The binder covers a mixed surface of HupH, a hydrogenase expression protein from Chromatiaceae: several strands, the loops beside them and a few short helical stretches. It is an 89-residue minibinder that makes most of its contacts through its fourth helix.

The target: MSDQASKPTADDPEWDAAKAILHQVRLALGHLADTGETAQIDLRAQPLAPGDLERLLAWLGRGEVEATVTALGPTRVWESAVPGVWLVDHRDADDERLTLQIEVAPFPDILRSPPQDIEQAVATLDARLGAAVDGGP

The starting binder: QEYEIKELFAEAYENKSFVDEAVKAFLEYMAEEGYIDEDDIDKLKEKLVKIVDEFFDKIDEDDDYESFGRPLLVLKYITKGFYRQLQSQ

Modelled complex:
């Protein structure tokens, strides 16, 4: 209930780096809408004061979509409350954050099945189906 | 070049002595594409080899894991992040 009381305001001088990031997001979202070009912003490369990252994430909010990608460790992906603005949180095996990125896109590229993997999967599935038939009654 | 990187990673999965070479080839490709500076390859390689080794250690040897597209896509995201963090120092 009180979590929204911590949202940053335009008058907070320690919020300047976060406001710059939100401006970059606004520009990227406009560009996405106009041209379809996507963008990525690395949040750990930004000069955020302690606690400002959490305030920025709270300001962006959570949308309706989330996923986990287990390749190369757990990567958590979620849409913010702003459509087309996604968070991509890469962690190592010890749950230490490696990178945290905003991706401005209609769909995060990391969630797609790469076309070459799909093509390879057809052959793999054929082999598995052949083994199942041979091993079955 | 992307298909060559995928093949090197498949080979490195089968023979872990090739992990260093596969990661270096991946980073050279990233540099050619303009995502990172060539001068930062050795620093980034140090970080990425550990990540790839840990991933390969988790894959069950009995699985026919032949599809490396998504692992490489994840590695690209991680690499861009580490590079930008280095540039912010």

All structures here are computed, and each verdict reflects a prediction of the interface, not a measured affinity. Every step changes the incumbent, the best design so far.

Is R84I tolerated without loss of predicted affinity? No, affinity drops. Isoleucine packs against the target's Asp42, as the fourth helix's Arg84 did, while the binder's Arg70 loses contact with target Pro114. A purely hydrocarbon side chain may be a poor neighbour for a carboxylate.

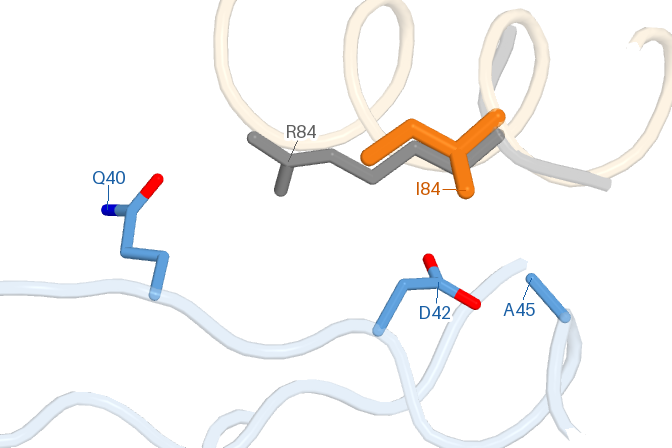
R84I beside target Gln40, Asp42 and Ala45, with the old side chain gray, the new one orange and target residues blue. Here and below, any dashes link polar atoms that lie close in one sampled model; the discussion ignores those that don't recur across predictions.

What does R70G/Y77K/F82L do to modelled binding? It suffers badly. The binder's Arg70 hydrogen-bonded to the target's Ser113 and to the backbone of Ile110, Leu111 and Arg112; glycine keeps none of this. Lys77 forms a salt bridge with target Glu103 but abandons tyrosine's packing on Val88 and His90, and Leu82 keeps only target Thr99. The lost arginine network is a likely cause, though not an isolated one.

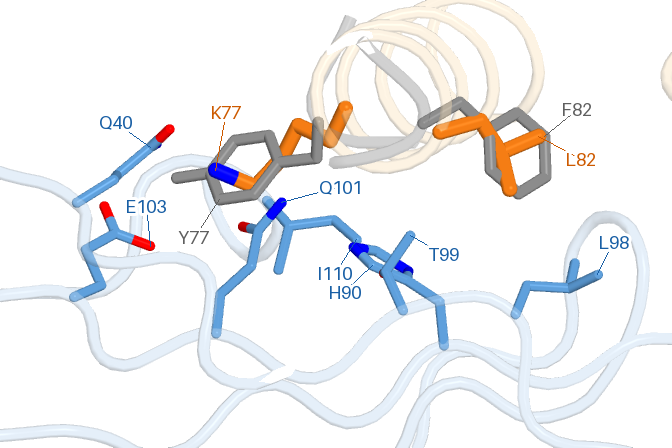
Y77K and F82L near target His90, Leu98, Thr99, Glu103 and Ile110.

Would we expect Q85S to bind less well than the incumbent? No, comparable binding is expected. The binder's Gln85 rested on target Arg44 and Ala45 and hydrogen-bonded to the Leu98 backbone. Serine hardly reaches the target, but a new salt bridge from binder Arg84 to Asp42 may compensate.

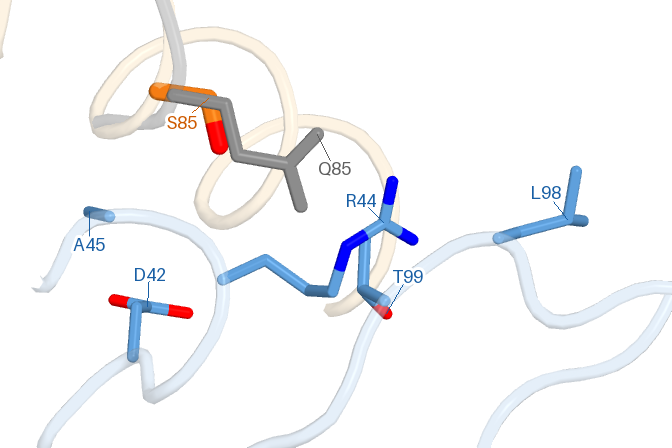
Q85S with target Asp42, Arg44, Ala45 and Leu98.

Is R84Y tolerated? Yes, with predicted affinity essentially unchanged. Tyrosine takes over the packing on target Asp42. A positive charge seems unnecessary here, and the polar hydroxyl may be why tyrosine fares better than isoleucine.

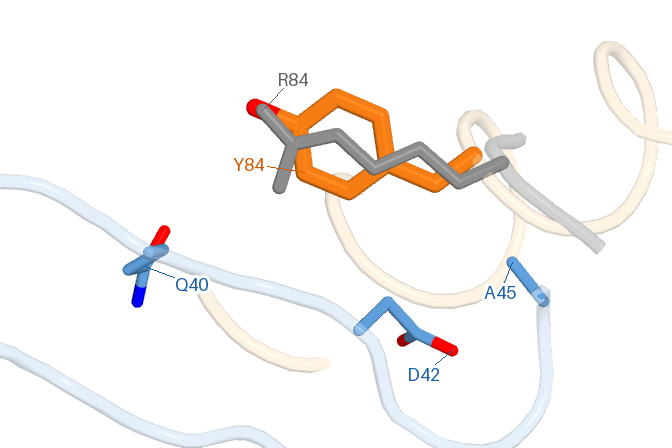
R84Y beside target Gln40, Asp42 and Ala45.

How does D62G/S67L/F68I affect binding? Unfavourably, in the prediction. These loop positions at most graze the target's Asp117 and Gln120. Yet the binder's Arg70 loses its packing on Pro114, and its Tyr77 loses packing on Val88 and Glu103, so the loop may help position the fourth helix.

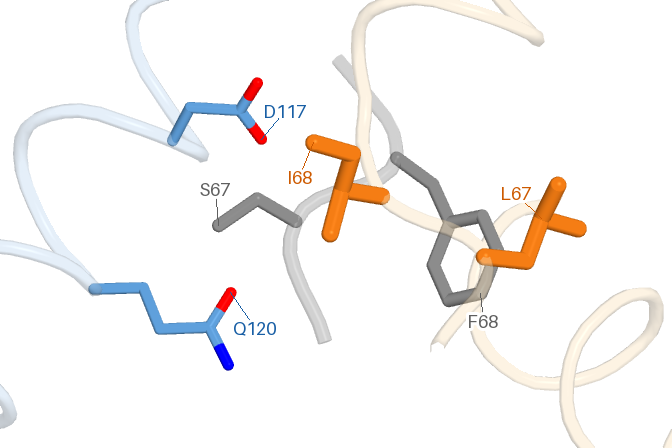
F68I and S67L near target Asp117 and Gln120.

Should we anticipate weaker binding from I51A/E66T/R70S? Yes, far weaker, and the model cannot place the binder with confidence. Ile51, on the third helix, had packed against target Leu72 and Leu98, while Glu66 only brushed the surface. Serine is too short to reproduce Arg70's hydrogen bonds, which again makes that position a suspect.

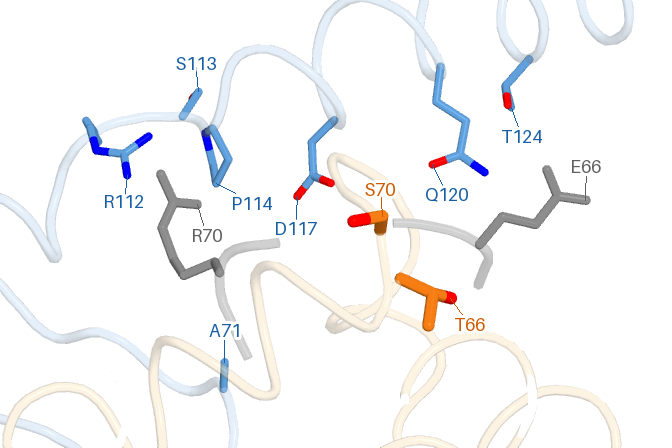
R70S and E66T laid onto the earlier design's pose, near target Arg112, Ser113, Pro114, Asp117 and Gln120.

Is F82L tolerated on its own? Yes, and predicted affinity even improves, making this the new incumbent. Phenylalanine touched target Leu98 and Thr99; leucine touches only Thr99. Elsewhere, the binder's Lys6, Lys58 and Glu66 gain contacts with target Gln116, the Thr70 backbone and Gln120, respectively. Perhaps the smaller side chain lets the binder settle differently. It was probably not the trouble in the second step.

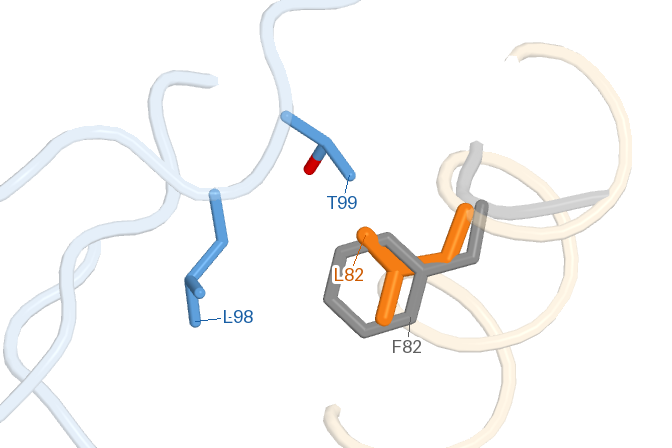
F82L against target Leu98 and Thr99.

What is the effect of F55Y/Y77S/R84Q? Favourable: modelled binding improves, and all three changes join F82L in the incumbent. Tyr55 packs on target Ala71 and Leu72 as phenylalanine did. Ser77 gives up tyrosine's reach to Val88, Glu103 and Ile110, but its small hydroxyl hydrogen-bonds to target His90 and Gln101.

Gln84 trades arginine's salt bridge with Asp42 for hydrogen bonds to the backbone of target Gln40 and Asp42, and the binder's Gln85 now bonds to Asp42 too. An amide both donates and accepts hydrogen bonds, which plausibly suits exposed strand backbone. Still, no single change can claim the gain.

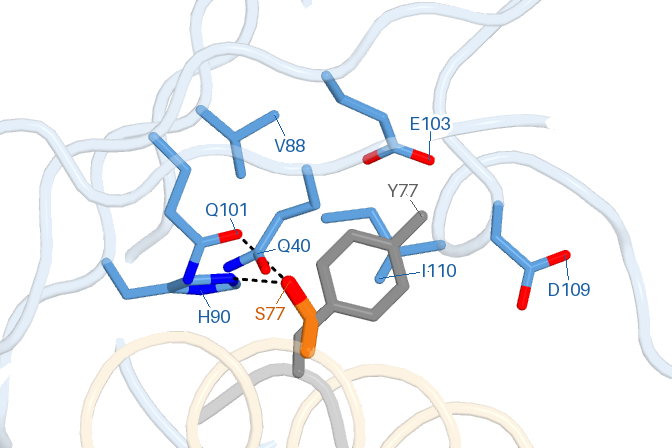
Y77S among target Val88, His90, Gln101, Glu103 and Ile110.

Would R70N/L75I/L82N be expected to trail the incumbent? Yes, by a long way, and no reliable pose emerges. Asparagine lacks the reach and charge of Arg70, and at position 82 it replaces the leucine resting on target Thr99. Ile75 alters the shape of a side chain that met target Leu72. Any could contribute, but a third replacement of Arg70 has now accompanied a large loss.

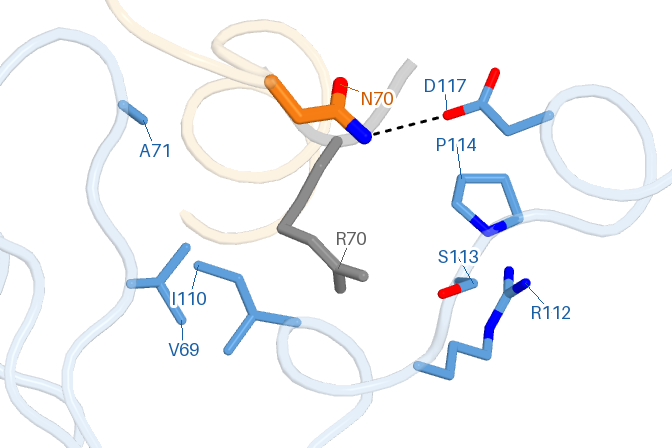
R70N near target Ala71, Ile110, Arg112 and Ser113.

Is P71F tolerated? Yes, predicted affinity holds level, so the incumbent stays. The binder's Pro71 sat on target Ala71, whereas phenylalanine rests on Leu72. One hydrophobic contact replaces another, and a new salt bridge from binder Lys58 to target Asp94 brings no evident advantage.

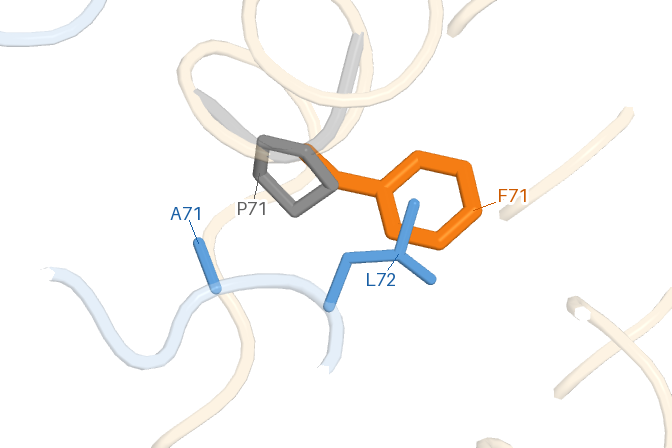
P71F beside target Ala71 and Leu72.

How does K6M/P71E/L73N affect modelled binding? It is about the same. On the first helix, Met6 swaps a salt bridge with target Asp117 for packing on Gln116. Glu71 lies against target Ala71 and Leu72, and Asn73 largely gives up leucine's packing on Ile110, Arg112 and Pro114. These positions appear forgiving.

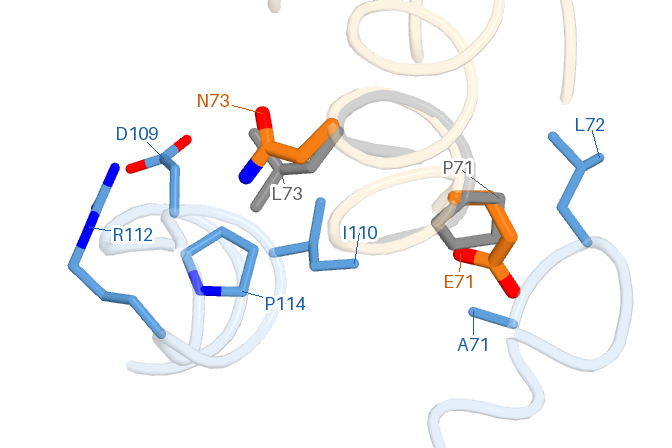
L73N and P71E with target Ala71, Leu72, Ile110, Arg112 and Pro114.

Would we expect K58I to weaken binding? No, a comparable result is predicted. On the third helix, lysine and isoleucine alike only skim the target's Ala93, so there is little to gain or lose.

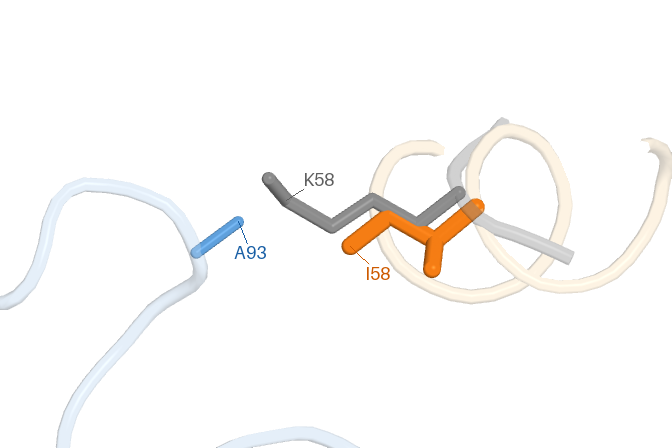
K58I near target Ala93.

Is I51S/E54D/V74I tolerated? Yes, with no real shift in predicted affinity. Ser51 loses most of the packing on target Leu72 and Leu98. Asp54 rests on target Ala93 and no longer has glutamate's close approach to the like-charged Asp94, while Ile74 adds target Ala71 to valine's contacts with Leu72 and Ile110. Gains may offset losses, but a large residue at position 51 looks dispensable here.

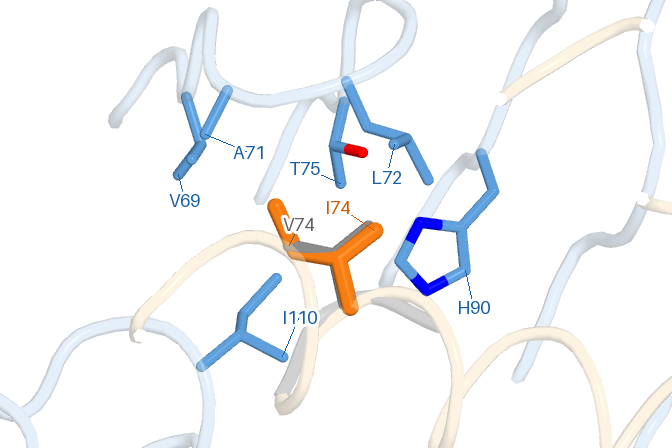
V74I among target Ala71, Leu72, His90 and Ile110.

What does Y3A/E54D/L73E do to binding? The predicted effect is neutral. Ala3 drops tyrosine's contact with target Gln116, and Asp54 again settles on Ala93. Glu73 exchanges leucine's packing for a position near the target's negative Asp109. One like-charge pairing goes and another arrives, which may even out.

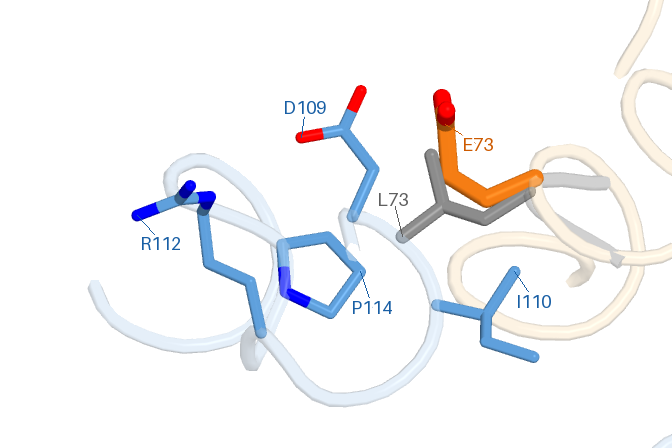
L73E near target Asp109, Ile110, Arg112 and Pro114.

Should L73N alone be expected to bind less well? No, similar binding is anticipated. Asparagine only grazes target Asp109, Ile110 and Pro114, so leucine's packing on this stretch apparently adds little.

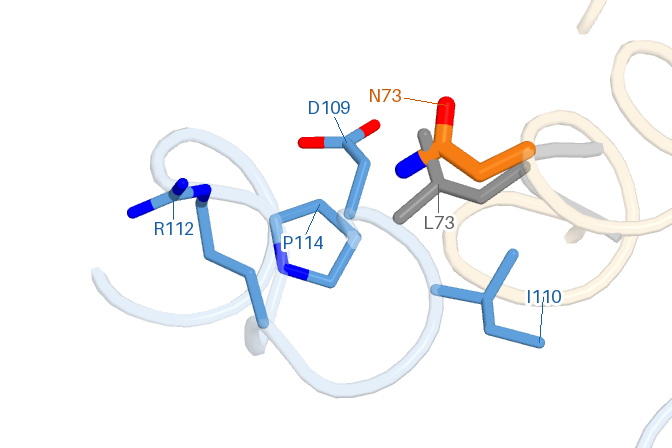
L73N with target Asp109, Ile110, Arg112 and Pro114.

Is E2D tolerated? Yes, modelled affinity stays put. The change preserves the charge at the binder's N-terminal end, where neither residue makes a lasting contact with the target.

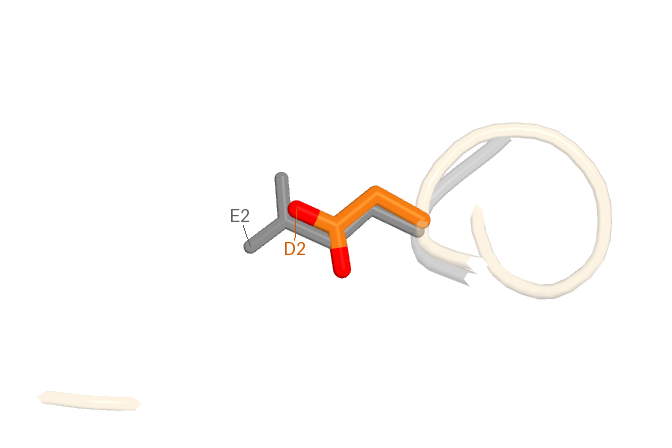
E2D, with no target residue close enough to draw.

What is the effect of K6M by itself? Neutral, according to the model. Methionine again packs on target Gln116 in place of lysine's salt bridge with Asp117. Exposed salt bridges compete with water, which may explain why this one is replaceable.

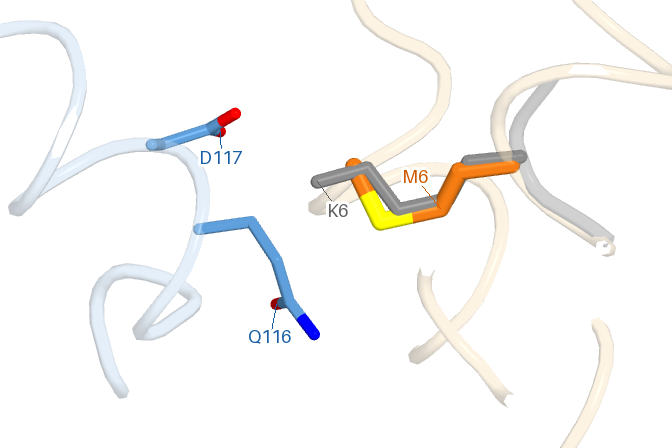
K6M beside target Gln116 and Asp117.

Would we anticipate weaker binding from L75M/G81R/S88F? Yes, weaker binding is predicted. Met75 keeps the contact with target Leu72, and Phe88 extends from Ala45 to Gln46 and Pro47. Where glycine hardly touched the target, Arg81 hydrogen-bonds to Gln40 and packs on Asp42, Thr99 and Gln101. However, the binder's Ser77 loses its backbone hydrogen bond to Gln101, and Gln84 loses both of its bonds to the target backbone. The added bulk may push the helix off the strands.

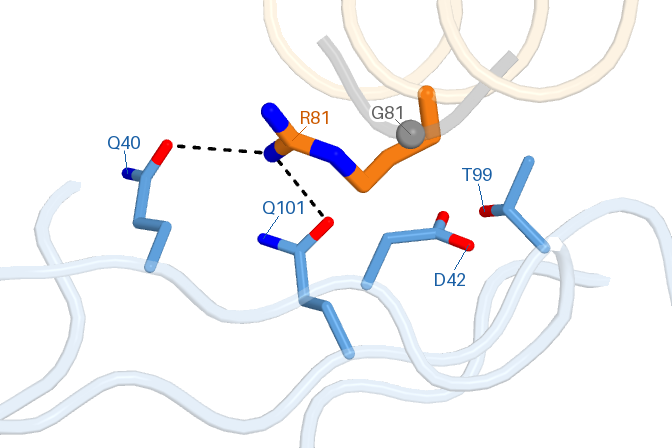
G81R among target Gln40, Asp42, Thr99 and Gln101.

The best design overall is therefore the one carrying F55Y/Y77S/F82L/R84Q. Its modelled interface is confident, and it is predicted to bind far better than the start.

Its sequence: QEYEIKELFAEAYENKSFVDEAVKAFLEYMAEEGYIDEDDIDKLKEKLVKIVDEYFDKIDEDDDYESFGRPLLVLKSITKGLYQQLQSQ

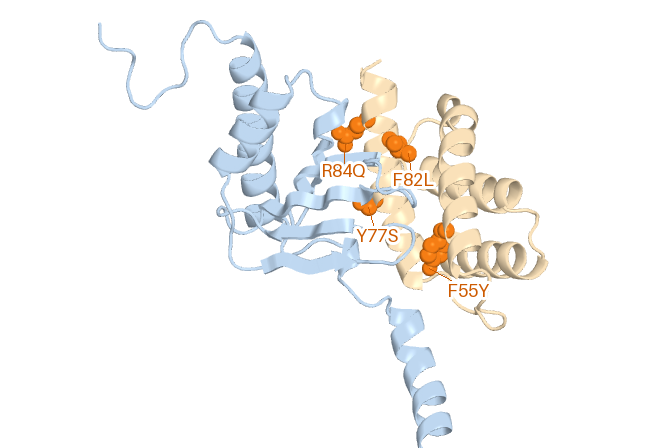
The final complex, with the target pale blue, the binder pale orange and side chains that differ from the start as orange spheres.

The predictions favour a binder that lays its fourth helix closely along this surface. At position 70 they favour arginine, whose long side chain offers several hydrogen bonds to the target's Ile110 to Ser113 stretch. Every variant lacking it fared far worse, although it was never changed alone. The binder's Tyr55, Val74 and Leu75 supply hydrophobic cover for target Leu72, and Ile78 rests on His90.

Further along the helix, modest side chains are favoured. Leucine beats phenylalanine at position 82, over target Thr99. The best combination also has a small hydrogen-bonding serine at 77, facing target His90 and Gln101, and glutamine at 84, facing the Gln40 and Asp42 backbone. Binder positions 2, 6, 58, 71, 73 and 85 each accepted a lone substitution.

The predictions argue against replacing Arg70 or putting isoleucine at 84. More tentatively, they discourage remodelling the loop before the fourth helix or adding bulk at positions 81 and 88, where extra contacts came at the expense of backbone hydrogen bonds.